# Nanobody substitutions against a DUF465 domain-containing protein

The target was a DUF465 domain-containing protein from a Deltaproteobacteria bacterium.

Target sequence: MEKYDLMLIEKLIPKDQELRKYYEEHLHFKELIHQLDQKPYLTPREEMRRKELKKRKLAGKDRIEAILSQYRRNAQRTY

Starting nanobody, numbered sequentially along the chain: DVQLVESGGGLVQPGGSLRLSCAASESISIFHMMAWYRQGPGEQRELVAVIYNSGSTGYADSVKGRFTISRDNAKNMVYLLMSNLRPEDTAVYYCNRNKFGPWGQGTQVTVSS

Folding the sequences together gives this model.
């Protein structure tokens, strides 16, 4: 996520429960992937888990971007 | 795994103050955010305050102006300074880096006359 997106997310987290849910989930998936990436070797099960986490993280990122786009669209409509 | 131990809760009168502490077993500087949550009797856990790596903070409307979140990365500590406490602040308070990770036991805050 870009720095500009992060600034907007940080302002909205206390107010928007849906955005907060997906952003906290995104950070959680990043943490779990990082833990697997610290290992010198992964078992086949761990490699499958890593792929699943990356897929879920990407889907969550898409949801976050959709929510942010809605905020930006609404801001453009405010004259 | 990161272990989080909350402390500093207790019984206080309305208008009182408490400082909660959260000790982490690993460096908290690796987390983008740290937060305090609370859960009252029969209620869902709710966000109270958040602090980001940038130093920016955020608060739930119900505590804004009364609570202050801070962190000390050198000590691996997160704090919640609670002032002007009200009966509705009665809850178990938890710290975490997000709501999906494991939870500690929390620390009970009771505001009662």
């Amino acid at each position: 996520m870009e720095k500009y997106d992060l600034m907007l997310i940080e302002k909205l987290i206390p107010k928007d429960q849906e955005l907060r849910k997906y952003y906290e989930e995104h950070l959680h998936f990043k943490e779990l992937i990082h833990q697997l990436d610290q290992k010198p070797y992964l078992t086949p099960r761990e490699e499958m888990r890593r792929k699943e986490l990356k897929k879920r993280k990407l889907a969550g990122k898409d949801r976050i971007e959709a929510i942010l786009s809605q905020y930006r669209r609404n801001a453009q409509r405010t004259y | 795994d990161v272990q989080l131990v909350e402390s500093g809760g207790g019984l206080v009168q309305p208008g009182g103050s408490l400082r909660l502490s959260c000790a982490a077993s690993e460096s908290i500087s690796i987390f983008h955010m740290m937060a305090w949550y609370r859960q009252g009797p029969g209620e869902q856990r709710e966000l109270v305050a958040v602090i980001y790596n940038s130093g920016s903070t955020g608060y739930a409307d119900s505590v804004k102006g009364r609570f202050t979140i801070s962190r000390d990365n050198a000590k691996n500590m997160v704090y919640l300074l609670m002032s002007n406490l009200r009966p509705e602040d009665t809850a178990v308070y938890y710290c975490n880096r997000n709501k999906f990770g494991p939870w500690g036991q929390g620390t009970q805050v009771t505001v009662s006359s």

Every structure and outcome here came from computational prediction, and none was measured at the bench.

## 1. S56R/F100E

The S56R/F100E mutant was a much poorer predicted binder than the starting nanobody, and it could not be placed reliably on the target. In CDR3, F100 had rested against the target's K21, E24, E25 and H28, while S56 in CDR2 only grazed target E10. Glutamate at 100 removed a broad ring and would bring negative charge near two target glutamates, a plausible cause, although S56R may have contributed.

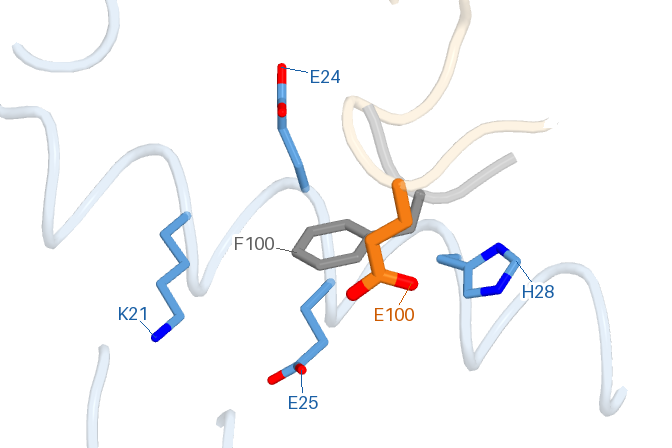
F100E, with the mutant laid onto the earlier pose, showing the old side chain in gray, the new in orange and target K21, E24, E25 and H28 in blue. In every panel, a dashed line is a polar contact in that particular model; the text counts only contacts that most of the models share.

## 2. Y52A/F100I

Y52A/F100I also gave a far poorer predicted binder, with no dependable pose. In CDR2, Y52 had lain against target E10 and hydrogen bonded to its backbone. Alanine could do little of either, and isoleucine lacks the flat face of F100. Losing two aromatic contacts at once probably left too little to hold the nanobody in place.

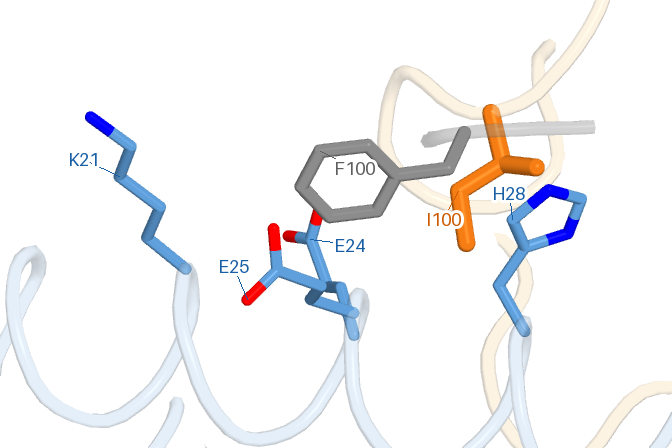
F100I beside target K21, E24, E25 and H28.

## 3. K99S/F100Y

With K99S/F100Y, the nanobody became a better predicted binder. In CDR3, K99 had leaned on target K21 and E24, with a backbone hydrogen bond to E24. Serine kept that bond and added another through its hydroxyl, which suits a carboxylate partner. Y100 preserved the ring contacts with target E24, E25 and H28, though not K21. Elsewhere, binder F31 reached target E31 and binder M33 lost target Y23. The extra hydrogen bond may explain the gain, but neither substitution was tested alone. This mutant became the parent sequence.

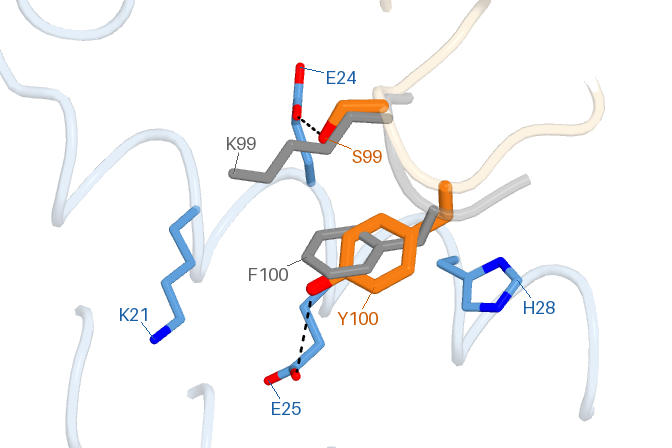
F100Y and K99S with target K21, E24, E25 and H28.

## 4. H32E/Y52F

The H32E/Y52F mutant was a better predicted binder than the parent sequence. In the parent, H32 in CDR1 had hydrogen bonded to target E10 and touched Y23. Glutamate instead lay against target L27 and formed a salt bridge with K30. F52 gave up the tyrosine's hydrogen bond but covered target I13 as well as E10, a good match for a nonpolar ring. Binder S54 and S56 both gained hydrogen bonds to target E10, while binder F31 lost its hold on target E31. Both substitutions were carried forward.

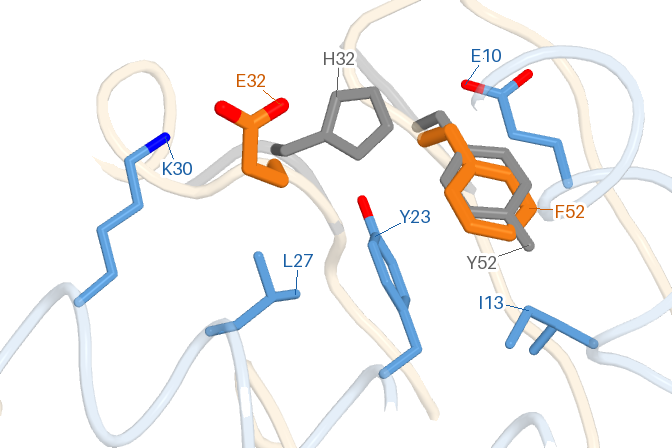
H32E and Y52F with target E10, I13, Y23, L27 and K30.

## 5. R97E/S99W

R97E/S99W produced a much poorer predicted binder, for which no trustworthy pose emerged. R97 in CDR3 had formed a salt bridge with target E31, and glutamate would turn that attraction into repulsion. Tryptophan at 99 put a bulky ring where a small hydroxyl had bonded to target E24. Either could have disrupted the interface.

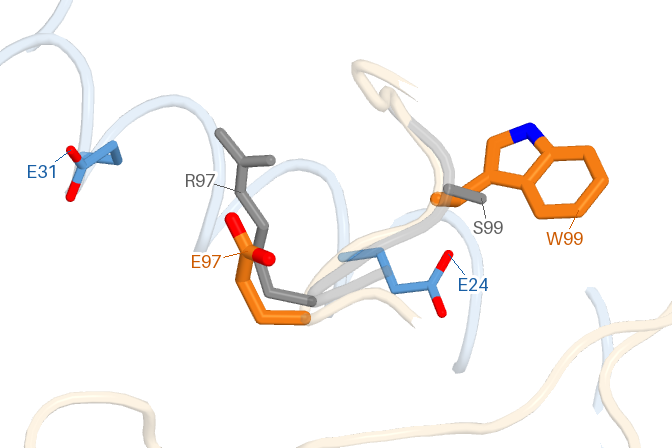
S99W and R97E near target E24 and E31.

## 6. R97S/Y100F

Combining R97S with Y100F made a far poorer predicted binder. S97 still reached target E31, but through a neutral hydrogen bond instead of a salt bridge. F100 touched the same target residues as the tyrosine had: E24, E25 and H28. The clearest change was the lost charge pair, suggesting that a hydrogen bond was an inadequate replacement, although the missing tyrosine hydroxyl may also have mattered.

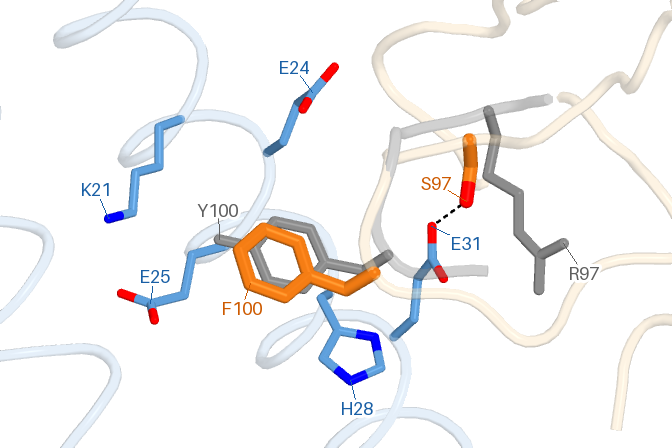
Y100F and R97S with target K21, E24, E25, H28 and E31.

## 7. R97N/S99R

The R97N/S99R mutant was a much poorer predicted binder. N97 made no lasting contact with the target, so the bridge to E31 disappeared. R99 lay against target E24 and formed a salt bridge with it, but also brought its positive charge near target R20. Binder E32 lost its bridge to target K30 and binder N98 left target E24, while binder S56 gained contact with target E10. The new charge pair apparently could not offset the losses.

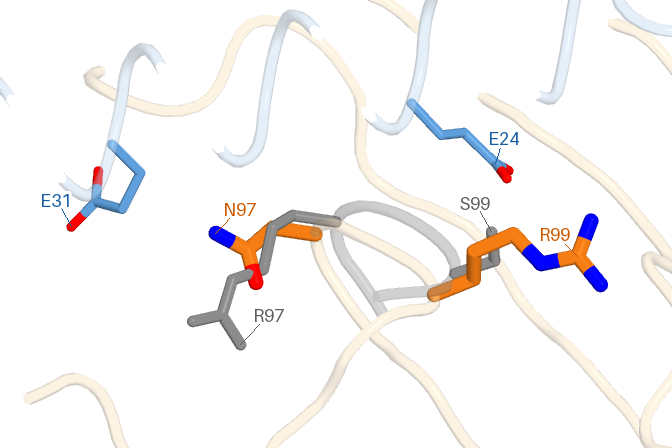
S99R and R97N with target E24 and E31.

## 8. F52W/S99T

F52W/S99T left the nanobody a far poorer predicted binder. W52 still covered target E10 and I13. T99 hydrogen bonded to target E24 through both backbone and side chain, and also pressed against it. These contacts did not explain the decline. Both side chains were larger than before, so crowding was one possibility.

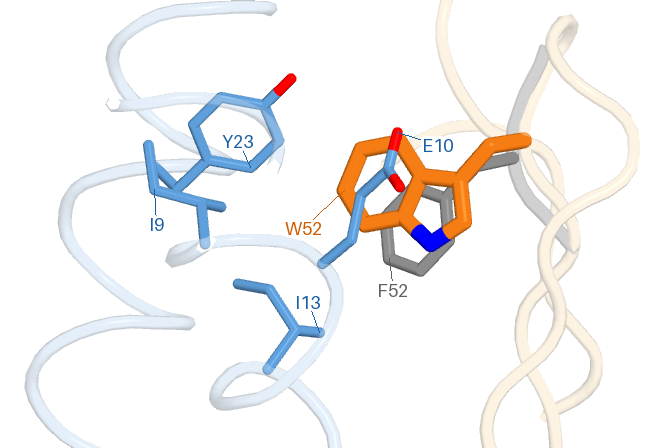
F52W among target I9, E10, I13 and Y23.

## 9. F52V/G58L

A much poorer predicted binder resulted from F52V/G58L, and its position on the target was uncertain. Valine was probably too short to span target E10 and I13 as F52 had. G58, also in CDR2, had only brushed target P14, and leucine there could have added unwelcome bulk or restricted the backbone.

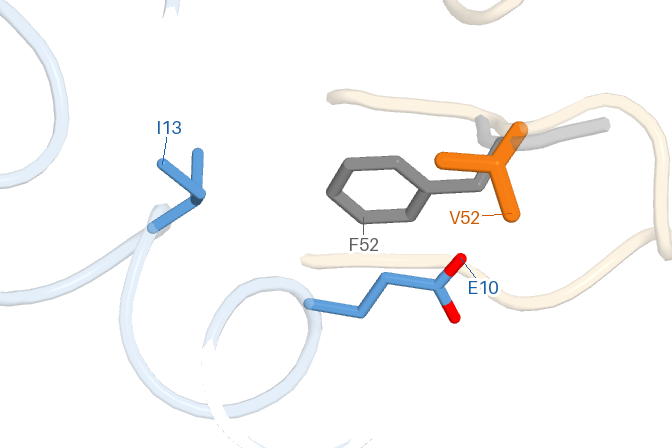
F52V near target E10 and I13, with the mutant laid onto the earlier pose.

## 10. F31Y/R97Y

The F31Y/R97Y mutant was a far poorer predicted binder. Both tyrosines settled against target E31, which binder F31 in CDR1 had scarcely reached, but neither could supply the positive charge of R97. Binder E32 also lost target L27 and K30 and sat near the like-charged target E10, which binder S56 now touched more closely. Ring contact with E31 seemed a poor exchange for the salt bridge and the displaced E32.

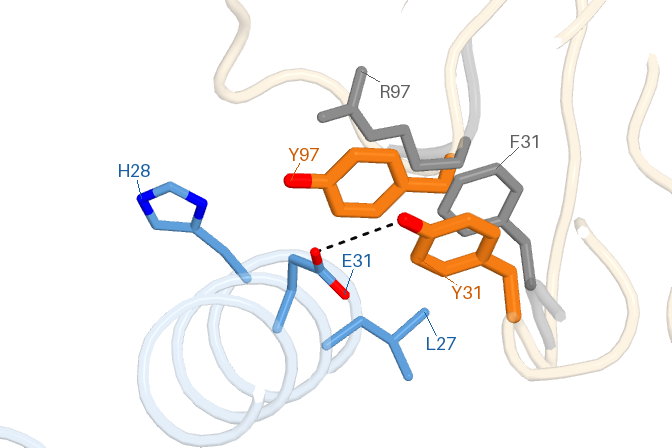
R97Y and F31Y with target L27, H28 and E31.

## 11. N98R/Y100F

N98R/Y100F yielded a poorer predicted binder. In CDR3, R98 kept the asparagine's contact with target E24 and extended to H28, forming a hydrogen bond there. F100 retained target E24 and H28 but lost E25. The longer arginine may have nudged the neighboring ring aside, or the tyrosine hydroxyl may have been missed. The paired substitutions could not distinguish these explanations.

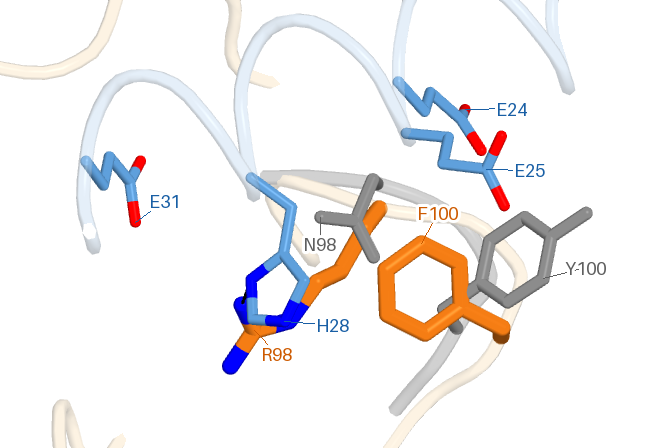
Y100F and N98R with target E24, E25, H28 and E31, the old binder laid onto the new pose.

## 12. E32V/F52R

With E32V/F52R, the nanobody was a much poorer predicted binder and had no well-defined pose. Valine could not reproduce the salt bridge from binder E32 to target K30. Arginine at 52 might in principle have paired with target E10, but it put a flexible, charged side chain where a ring had covered the hydrophobic I13. Both changes plausibly hurt.

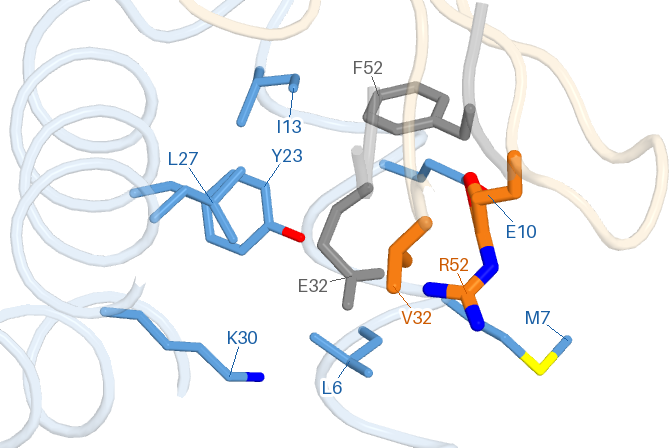
F52R and E32V with target L6, M7, E10, I13, Y23, L27 and K30.

## 13. F52L/Y59N

F52L/Y59N made a far poorer predicted binder than the parent sequence. L52 kept contact with target E10 but no longer reached I13, while N59 in CDR2 skimmed target P14 just as the tyrosine had. Binder S56 gained contact with target E10, but binder E32 lost both target L27 and K30. This suggested that hydrophobicity alone was insufficient at 52 and that the ring's shape helped seat the nanobody, though Y59N could not be excluded.

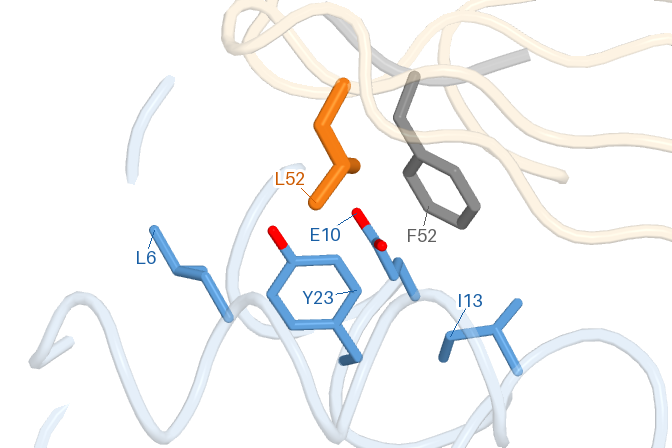
F52L among target L6, E10, I13 and Y23.

## 14. S54G/S99T

The S54G/S99T mutant was a poorer predicted binder. Glycine removed the CDR2 hydroxyl that had hydrogen bonded to target E10 and made no regular contact in its place. T99 again formed backbone and side-chain hydrogen bonds to target E24. The missing bond to E10 was the visible loss, but threonine had now appeared in two poorer mutants and might have carried a cost of its own.

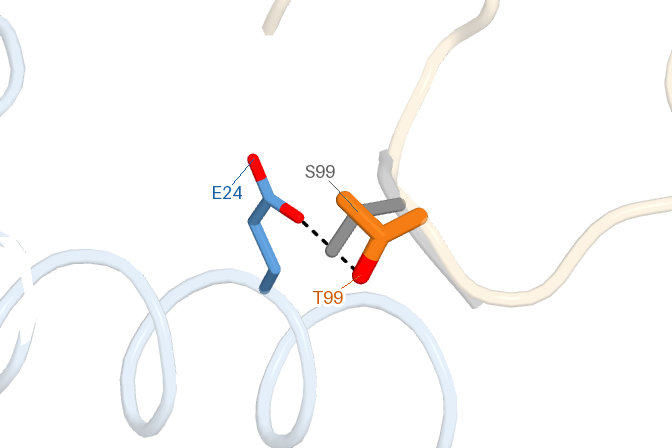
S99T beside target E24.

## 15. S56K/Y100K

Introducing S56K/Y100K gave a much poorer predicted binder. K56 lay against target E10 but lost the serine's hydrogen bond and formed no salt bridge. K100 kept none of the tyrosine's contacts with target E24, E25 and H28, and binder E32 lost its bridge to target K30. Although both lysines replaced residues that faced glutamates, opposite charge apparently could not stand in for a well-placed hydroxyl and ring.

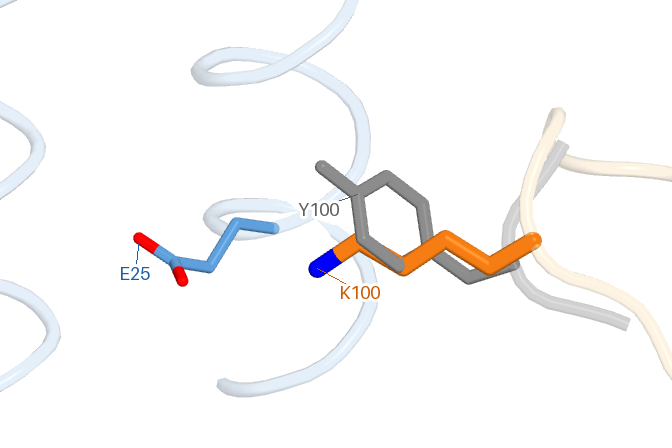
Y100K near target E25, with the old binder laid onto the new pose.

## 16. N53K/G101A

The N53K/G101A mutant was a better predicted binder. Position 53 in CDR2 made no persistent target contact as either residue, while A101 in CDR3 just reached target H28, which glycine had not. Binder Y100 gained contact with target K21, and binder E32 lost its bridge to target K30. These small shifts did not clearly explain the improvement. Alanine may have steadied the loop, or lysine may have complemented the acidic surface from a distance. The pair was kept in the parent sequence.

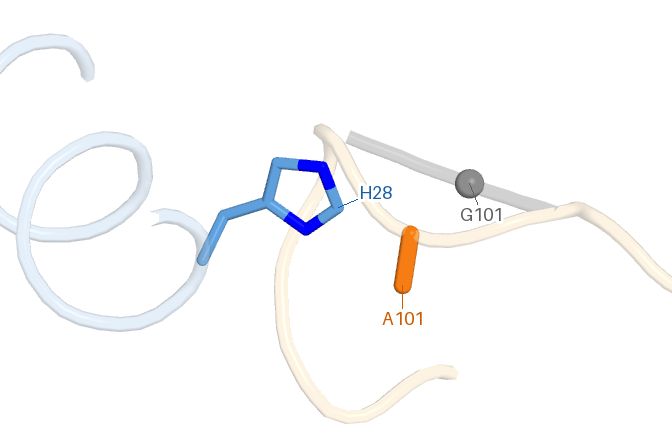
G101A beside target H28.

## 17. S54N/N98Y

S54N/N98Y produced a far poorer predicted binder. N54 preserved the hydrogen bond to target E10, and Y98 added target L27 to the asparagine's contacts with E24 and H28. Binder E32 regained its bridge to target K30, but binder Y100 lost target K21. The contacts offered little explanation for so large a decline, although bulk at 98 may have disturbed CDR3, as was also possible with arginine.

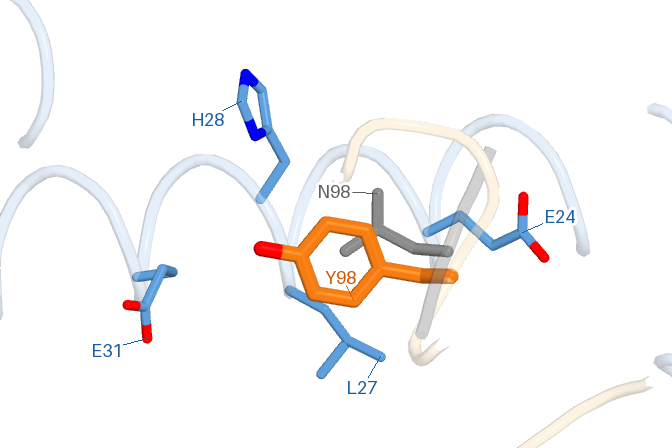
N98Y with target E24, L27, H28 and E31.

## The final design and what the target favored

The best design came from mutant 16 and carried H32E/Y52F/N53K/K99S/F100Y/G101A. It was a far better predicted binder than the starting nanobody, with a confidently modelled interface.

Final sequence: DVQLVESGGGLVQPGGSLRLSCAASESISIFEMMAWYRQGPGEQRELVAVIFKSGSTGYADSVKGRFTISRDNAKNMVYLLMSNLRPEDTAVYYCNRNSYAPWGQGTQVTVSS

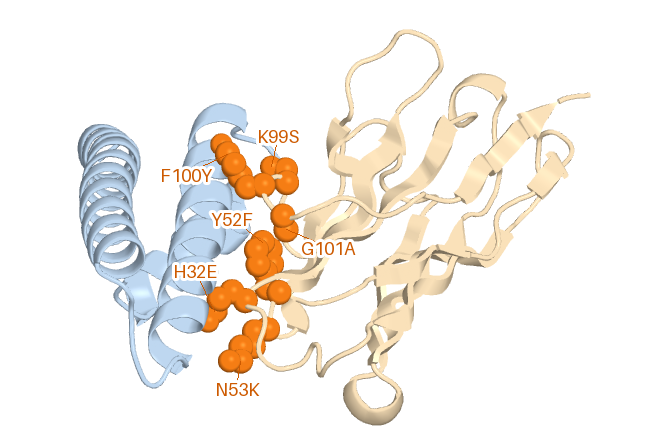
The whole final complex, with the target in pale blue, the binder in pale orange and side chains that differ from the start as orange spheres.

Since substitutions came in pairs, preferences at single positions remained inferences. On this largely helical, highly charged surface, the predictions favored three anchors: arginine at binder 97 to pair with target E31, phenylalanine at 52 across target E10 and I13, and an aromatic ring at 100 over target K21, E24, E25 and H28. Tyrosine was preferred at 100, and in the final model it also hydrogen bonded to the K21 backbone.

Around these anchors, the predictions favored small polar residues: binder S54 and S56 bonding to target E10, S99 bonding to target E24, and N98 against target E24 and H28. Binder E32 lay against target L27, though its bridge to K30 appeared dispensable. The unchanged binder residues M33, Y37 and L47 completed the interface, with M33 on target Y23, E24 and L27, Y37 hydrogen bonding to E24, and L47 against R20.

The predictions argued against replacing R97, losing the ring at 52 or 100, enlarging 52 to tryptophan, or adding bulk at 98 or 99. New positive residues at the contact positions appeared only in poorer predicted binders, so the models favored side chains that fitted the target's glutamates closely over simply adding opposite charge.